The starting design is a nanobody of 123 residues, modelled against a helical surface of an IDEAL domain-containing protein from Paenibacillus.

Target: MHRRQWLAAYEKLVLLSDEYSRRIATCKEIIEVVIGGVYRSQVNWHQETLSEIIAAILDIQYSLELKLRLIEAEKAFLARLIDRNSDNH

Starting nanobody: QVQLQESGGGLVQAGSSLRLACAATGSGFRIWVMGWYRQAPGKQRGMVAIIASSGYTRYADSVKGRFTISRDNAKNTVYLQMNSLKPEDTATYYCHAIVWDGDRPPRGAGQYWGQGTQVTVSS

The predicted pose of the binder on its target:
């Protein structure tokens, strides 16, 4: 009865967790690009501004990681509901 | 290269305070961002607090109002003042730094982690 609804919700959360994982990976890659770009550049970068940009990217990354944790917690809860009711079939 | 050494962890009762320190040592580097992360057994490592060289700070919601990150630029050291400690704060605390080290970095260069310091809060 409810198992099919829980499976559908679980599958939606899998897709959402994949999306958030890709967004987090983008933050990590951009930090690497910024670091690499500073070393490769002929421009004399303003260091305090760079530090603030890096911190801002980390802030975005942290916010996405919090959302991913909530998604993963909900997935784990649904998985327990699905598993608890699978023994009736 | 840059080495990070944490100190100040220990076993304390709930409601107590601790102050963690992380010293960055080496030559030819400048710190852009330092921060504290923590990991309890069986959990993913999570951000606790970060501080940019400009003074910009960010805290995890679970520690706001209780923890304060600060830095001493002359010593390349960051501190985490942890007040009103709870059993939920029990974890290994890791220092993390993003630095400019003057060399052409390979992928992942410029980011360094400490070995970790244990904080245990008993009820």

Numbering runs sequentially along each chain, with no antibody scheme. The binder's CDR1 puts Trp32 among the target's Ile35, Val38, Gln47, Leu50, Ser51 and Ile54. CDR2 lies along target residues Ser51 to Asp59, CDR3 reaches Glu32 and Tyr39, and the framework meets Tyr62 and Arg69.

Every structure here, and every verdict on binding, comes from computation rather than measurement. Each variant is compared with the reference, the best design so far. Swaps are always in the binder, and the residues they touch belong to the target.

## Positions 56, 58 and 99

Tyr56 rests on Ala55, Arg58 forms a salt bridge with Asp59, and Val99 grazes Tyr39. Do tyrosine 56 to glutamine, arginine 58 to serine and valine 99 to threonine improve binding?

No, predicted binding declines. The model cannot place this variant reliably, so lost aromatic packing in CDR2 is only a possible cause.

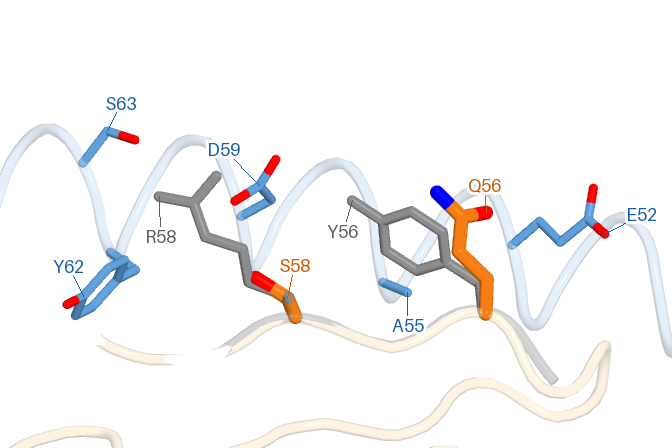
Tyrosine 56 to glutamine and arginine 58 to serine, laid onto the reference pose near target Ala55 and Asp59, with old side chains gray, new ones orange and target residues blue. Throughout, dashed lines are the polar contacts of just the one model drawn; the text counts only contacts that most of the models share.

## Positions 100 and 102

Trp100 leans on Tyr39, which Gly102 only brushes. With tryptophan 100 to isoleucine and glycine 102 to tyrosine, would binding get stronger?

Yes, it is predicted to, and this becomes the reference. Ile100 still meets Tyr39, Tyr102 finds no lasting partner, and the binder's Trp32 and Ile98 lose some packing. These contacts do not explain the gain.

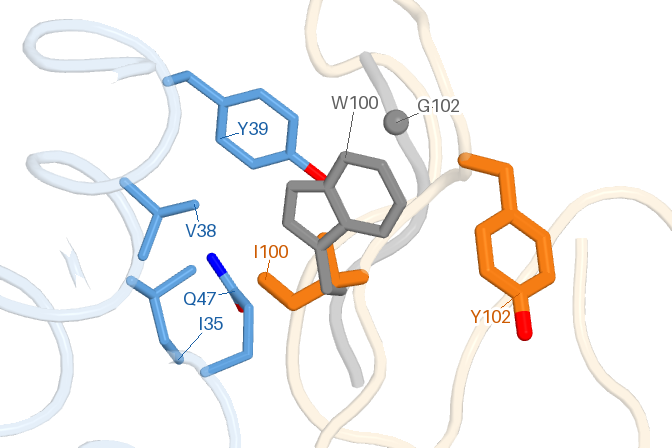
Tryptophan 100 to isoleucine and glycine 102 to tyrosine, near target Val38 and Tyr39.

## Positions 30, 32 and 100

Arg30 now has no steady partner, Trp32 sits against Val38, Leu50 and Ile54 and hydrogen-bonds to Gln47, and Ile100 touches Tyr39. What's the verdict on arginine 30 to aspartate, tryptophan 32 to phenylalanine and isoleucine 100 to leucine?

Unfavorable: much weaker predicted binding, with no dependable pose. Phenylalanine is smaller than tryptophan and lacks its hydrogen-bond donor, which may contribute.

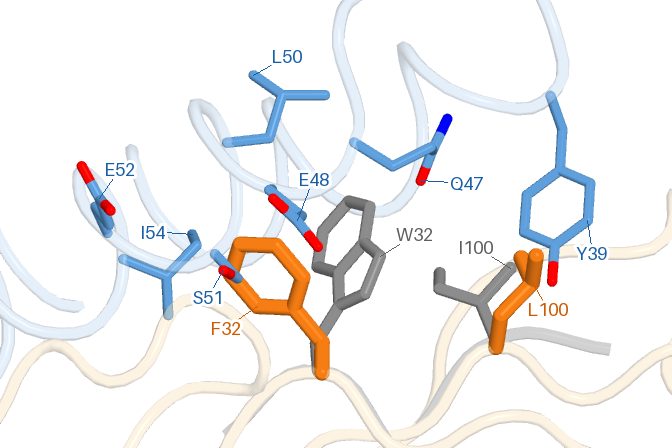
Tryptophan 32 to phenylalanine and isoleucine 100 to leucine, laid onto the reference pose near target Tyr39, Gln47 and Ile54.

## Positions 50, 58 and 106

Ile50 contacts Ala55, Arg58 pairs with Asp59, and Pro106 lies against Tyr39. Do isoleucine 50 to threonine, arginine 58 to lysine and proline 106 to glutamate beat the reference?

No, computed binding falls sharply and the pose is uncertain. Lysine keeps the charge, but the other swaps make nonpolar contact points polar, a plausible cost.

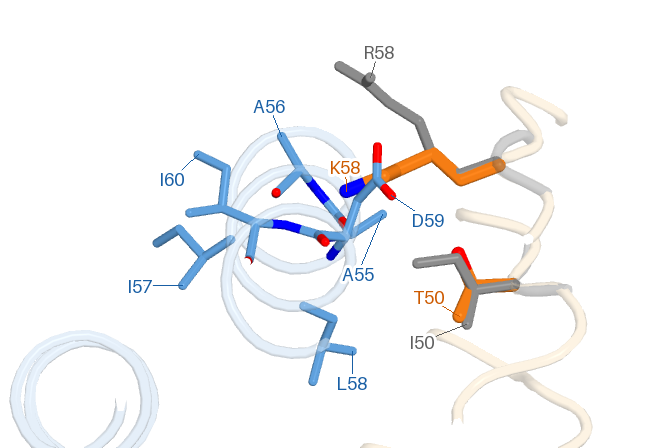
Arginine 58 to lysine and isoleucine 50 to threonine, laid onto the reference pose near target Ala55, Leu58 and Asp59.

## Positions 30, 104 and 106

Arg30 is unengaged, Arg104 skims Tyr39, and Pro106 packs against it. Would arginine 30 to tryptophan, arginine 104 to phenylalanine and proline 106 to methionine strengthen binding?

No, it is expected to weaken greatly, and no clear pose emerges. Both variants replacing Pro106 fail, so its rigid ring may help shape CDR3.

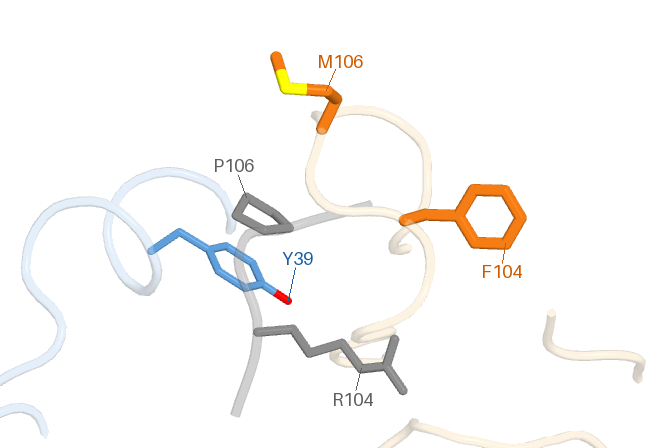
Arginine 104 to phenylalanine and proline 106 to methionine, laid onto the reference pose beside target Tyr39.

## Positions 54 and 111

Ser54 hydrogen-bonds to Glu52, and Gln111 to Glu32. How do serine 54 to arginine and glutamine 111 to leucine fare?

Poorly: predicted binding is far weaker, without a trustworthy pose. Leucine cannot hydrogen-bond to the target's Glu32, which is one possible reason.

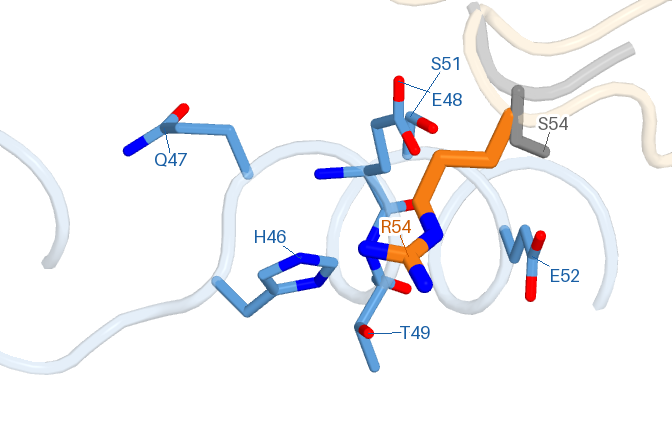
Serine 54 to arginine, laid onto the reference pose near target Glu48 and Glu52.

## Positions 31, 57 and 100

Ile31 and Thr57 make no stable contact, while Ile100 meets Tyr39. Is binding improved by isoleucine 31 to aspartate, threonine 57 to alanine and isoleucine 100 to tryptophan?

No, it declines in the model. Asp31 touches Gln47, and Trp100 hydrogen-bonds to Gln47 while packing against Leu50, Ser51 and Ile54. The binder's Trp32 loses Val38 and Gln47, so the rings may be competing for one patch.

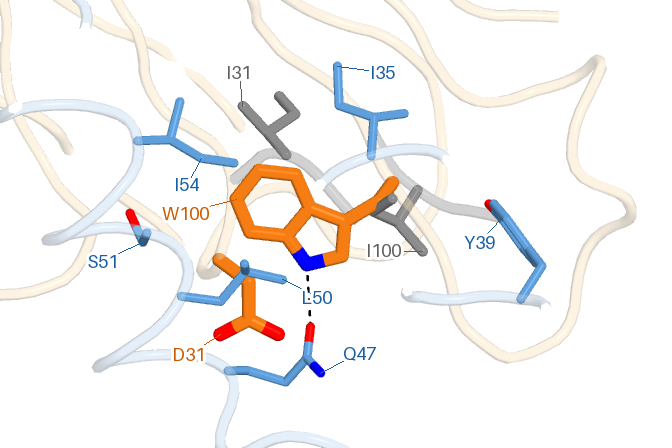
Isoleucine 100 to tryptophan and isoleucine 31 to aspartate, near target Gln47, Leu50 and Ile54.

## Positions 53 and 100

Ser53 hydrogen-bonds to Ser51, and Ile100 rests on Tyr39. If the binder carried serine 53 to proline and isoleucine 100 to valine, would it bind more tightly?

No, predicted binding weakens. The pose shifts, with Pro53 against Glu48 and Ser51, and Val100 against Val38, Gln47 and Leu50. Proline cannot donate serine's hydrogen bond, which may matter.

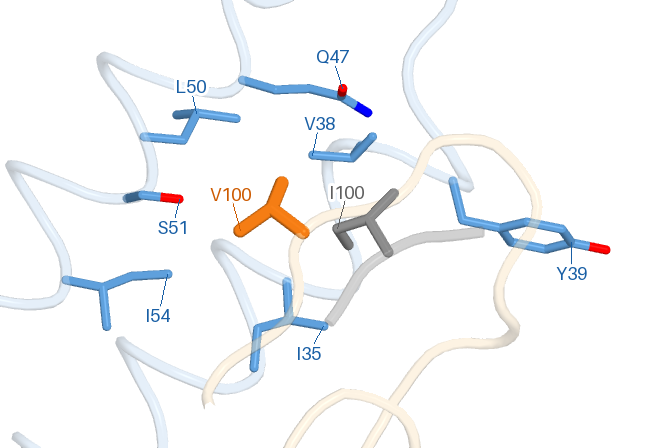
Isoleucine 100 to valine, near target Val38, Gln47 and Leu50.

## Positions 30 and 58

Arg30 lacks a regular partner, and Arg58 bridges to Asp59. What's the verdict on arginine 30 to aspartate and arginine 58 to phenylalanine?

Unfavorable: a large predicted loss, with the placement unresolved. A nonpolar ring probably makes a poor neighbor for the target's charged Asp59.

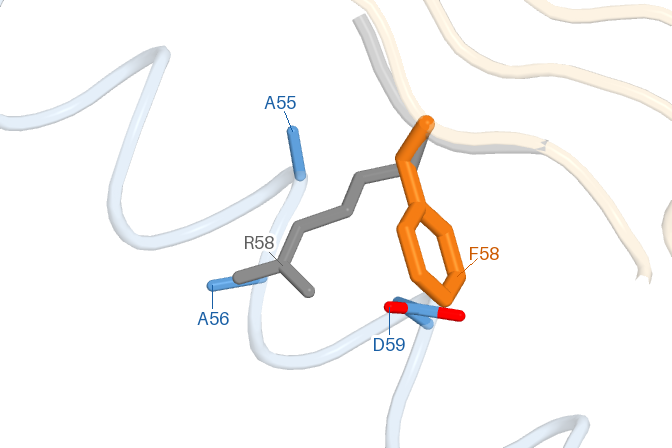
Arginine 58 to phenylalanine, laid onto the reference pose near target Ala55 and Asp59.

## Positions 30, 54 and 98

Arg30 remains free, Ser54 bonds to Glu52, and Ile98 touches Ile35. Do arginine 30 to aspartate, serine 54 to arginine and isoleucine 98 to valine improve on the reference?

Yes, predicted binding improves, and all three carry forward. Asp30 stays free, Arg54 lies against Glu48, and Val98 reaches Ile35 and Ile54. The binder's Ile31 engages Gln47 and Ser51 as Trp32 withdraws from Val38 and Gln47.

Arginine may suit this acidic stretch, though no salt bridge appears. Asp30 and Arg54 both featured in losing variants, so the accompanying swaps matter.

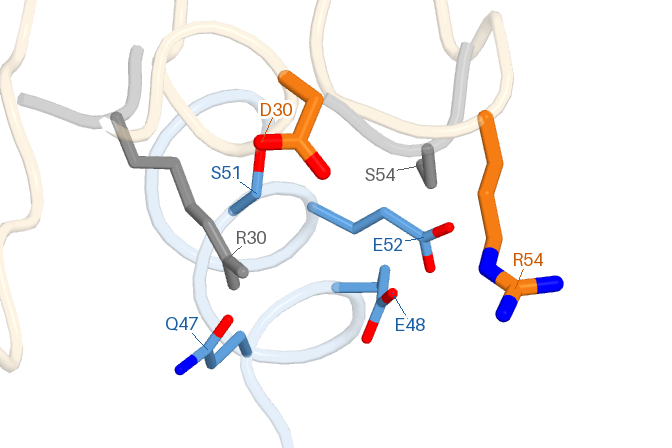
Serine 54 to arginine and arginine 30 to aspartate, near target Gln47, Glu48 and Glu52.

## Positions 33, 98 and 102

Val33 sits against Ser51, Ile54 and Ala55, Val98 against Ile35 and Ile54, and Tyr102 now against Val38 and Gln47. Would valine 33 to tryptophan, valine 98 to methionine and tyrosine 102 to serine tighten binding?

No, it is computed to weaken greatly, and the pose is unreliable. Larger side chains may crowd the places where the valines fit.

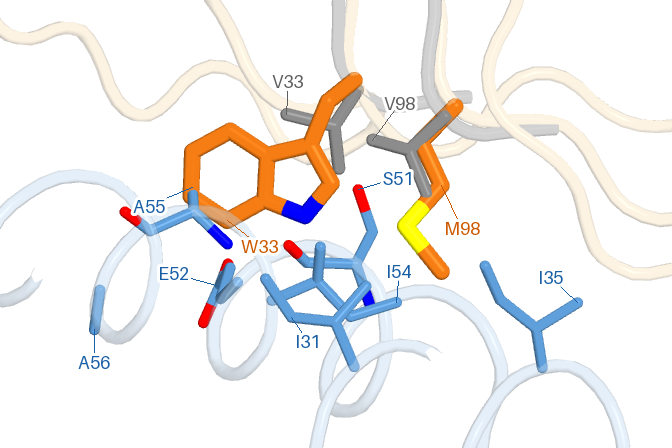
Valine 33 to tryptophan and valine 98 to methionine, laid onto the reference pose near target Ile35, Ile54 and Ala55.

## Positions 32 and 99

Trp32 now only grazes Ser51, and Val99 brushes Ile35. How do tryptophan 32 to phenylalanine and valine 99 to isoleucine fare?

Badly: much weaker modelled binding. Ile99 has no steady contact, while Phe32 settles against Gln47, Leu50, Ser51 and Ile54. The binder's Ile31 and Ser53 lose hydrogen bonds, so that new packing may come at their expense.

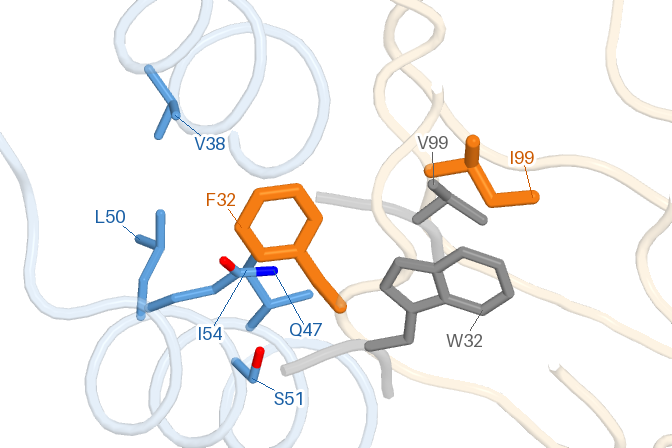
Tryptophan 32 to phenylalanine and valine 99 to isoleucine, near target Gln47, Leu50 and Ile54.

## Positions 32 and 100

Trp32 skims Ser51, while Ile100 now packs against Ser51 and Ile54. Do tryptophan 32 to phenylalanine and isoleucine 100 to leucine improve binding?

No, the prediction drops steeply, with no settled pose. Every Phe32 variant has lost, hinting that tryptophan has a role beyond direct contact.

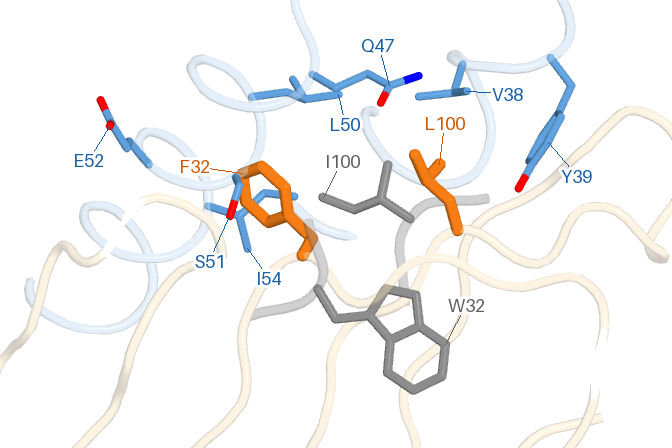
Isoleucine 100 to leucine and tryptophan 32 to phenylalanine, laid onto the reference pose near target Ser51 and Ile54.

## Positions 32, 101 and 102

Trp32 lightly touches Ser51, Asp101 brushes Val38 and Tyr39, and Tyr102 covers Val38 and Gln47. Would tryptophan 32 to histidine, aspartate 101 to glutamate and tyrosine 102 to threonine strengthen binding?

No, it is predicted to be far weaker, and the pose is doubtful. Like serine earlier, threonine may offer the target's Val38 too little nonpolar surface.

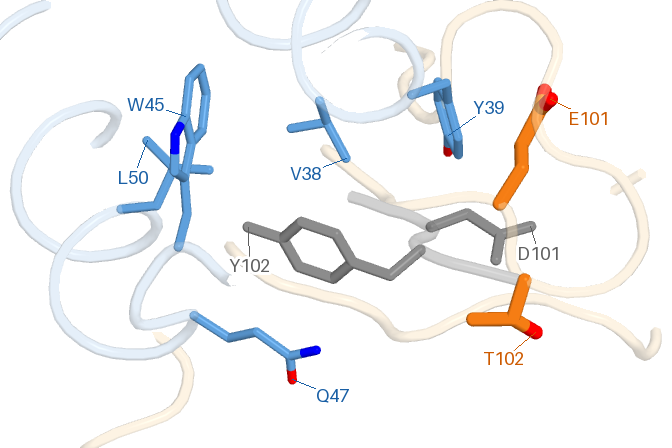
Tyrosine 102 to threonine and aspartate 101 to glutamate, laid onto the reference pose near target Val38, Tyr39 and Gln47.

## Positions 58, 103 and 110

Arg58 pairs with Asp59, Asp103 grazes Tyr39, and Gly110 grazes Ile35. What's the verdict on arginine 58 to lysine, aspartate 103 to isoleucine and glycine 110 to leucine?

Unfavorable: far weaker computed binding. With no reliable pose the cause is unclear, though replacing glycine could strain CDR3.

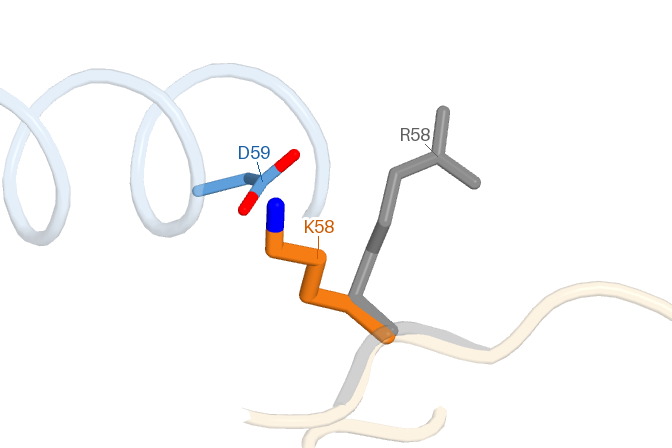
Arginine 58 to lysine, laid onto the reference pose beside target Asp59.

## Positions 58, 100 and 102

Arg58 bridges to Asp59, Ile100 contacts Ser51 and Ile54, and Tyr102 contacts Val38 and Gln47. Do arginine 58 to threonine, isoleucine 100 to tryptophan and tyrosine 102 to leucine beat the reference?

Yes, predicted binding improves, making this the new reference. Thr58 hydrogen-bonds to Asp59, so the salt bridge is dispensable here, and Leu102 keeps Val38. Trp100 spans Ile35, Val38, Leu50, Ser51 and Ile54 and hydrogen-bonds to Gln47.

Tryptophan appeared here in an earlier losing variant. It may fit better now that the binder's Trp32 has already left the patch, but no swap is isolated.

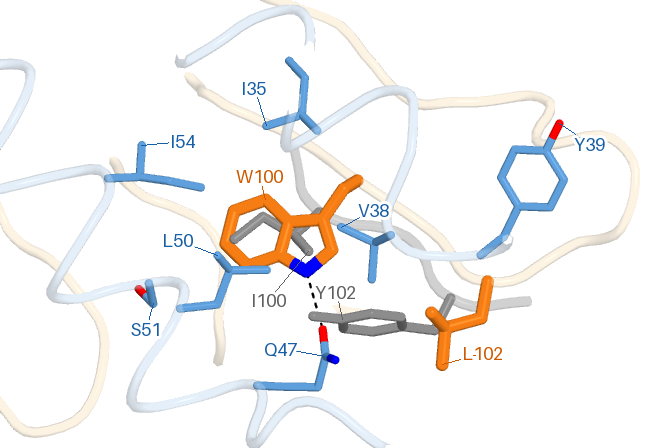
Isoleucine 100 to tryptophan and tyrosine 102 to leucine, near target Ile35, Val38, Gln47 and Ile54.

## Positions 54 and 111

Arg54 lies against Glu48, and Gln111 hydrogen-bonds to Glu32. With arginine 54 to tyrosine and glutamine 111 to glutamate, would binding get stronger?

No, it is expected to weaken greatly. Tyr54 only brushes Glu52, Glu111 disengages, and the binder's Trp100 and Leu102 lose packing. Both swaps make the binder more negative beside target glutamates, probably a poor match.

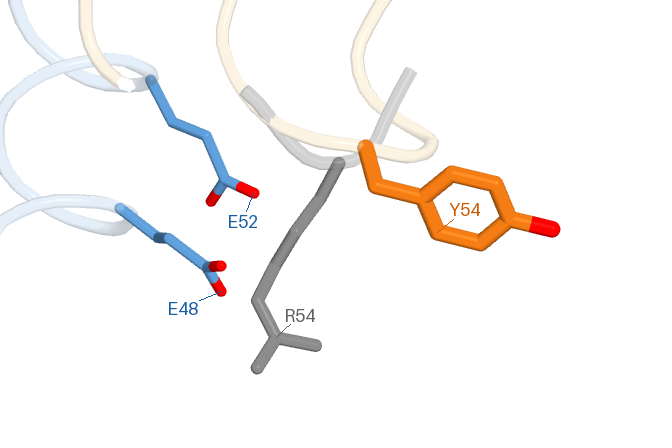
Arginine 54 to tyrosine, near target Glu48 and Glu52.

## Positions 50 and 103

Ile50 rests on Ala55 and Leu58, and Asp103 skims Tyr39. How do isoleucine 50 to arginine and aspartate 103 to glycine fare?

Poorly: much weaker predicted binding. Arg50 keeps its packing and gains a salt bridge to Asp59, and Gly103 still skims Tyr39. However, the binder's Arg104 loses Tyr39 and Trp100 loses Val38. Glycine may loosen CDR3, or a charge may sit badly against the target's Leu58.

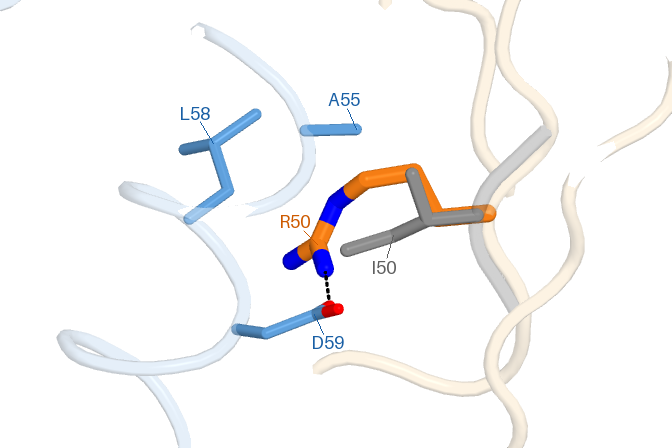
Isoleucine 50 to arginine, near target Ala55, Leu58 and Asp59.

## What the target wants

The best design overall carries Asp30, Arg54, Thr58, Val98 and Leu102, with Trp100 restored. Its predicted binding is far better than the start's, with moderate confidence in the interface.

Final nanobody: QVQLQESGGGLVQAGSSLRLACAATGSGFDIWVMGWYRQAPGKQRGMVAIIASRGYTTYADSVKGRFTISRDNAKNTVYLQMNSLKPEDTATYYCHAVVWDLDRPPRGAGQYWGQGTQVTVSS

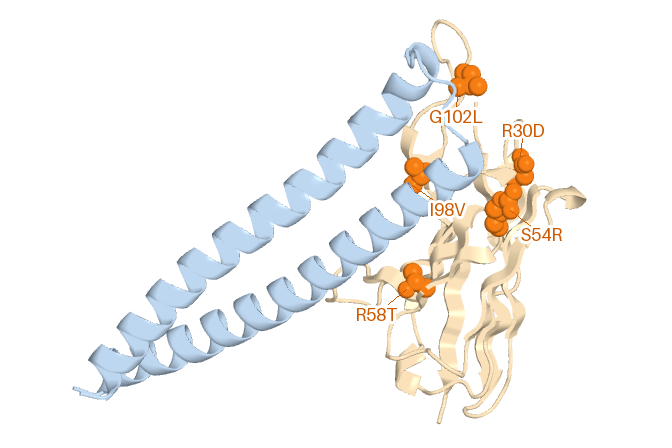
The whole final complex, with the target pale blue, the binder pale orange and side chains that differ from the start as orange spheres.

Since swaps came in groups, preferences at single positions are inferences. The predictions favor nonpolar cover for the target's Ile35, Val38, Leu50 and Ile54, supplied by the binder's Trp100, Val98 and Leu102. Compact Val33 and Ile50 extend that cover to the target's Ala55 and Leu58. The binder's Arg104 and Pro106 hold target Tyr39, while its framework meets Tyr62 and Arg69.

The target's acidic residues favor polar partners: the binder's Arg54 at Glu48, Thr58 at Asp59 and Gln111 at Glu32. Binder Ile31 and Ser53 add backbone hydrogen bonds with target Ser51.

On the binder, the predictions argue against replacing Trp32, Pro106 or Gln111, enlarging Val33, making position 50 polar or charged, and putting a small polar residue at 102. They also warn against a new salt bridge or packing contact that comes with lost contacts elsewhere.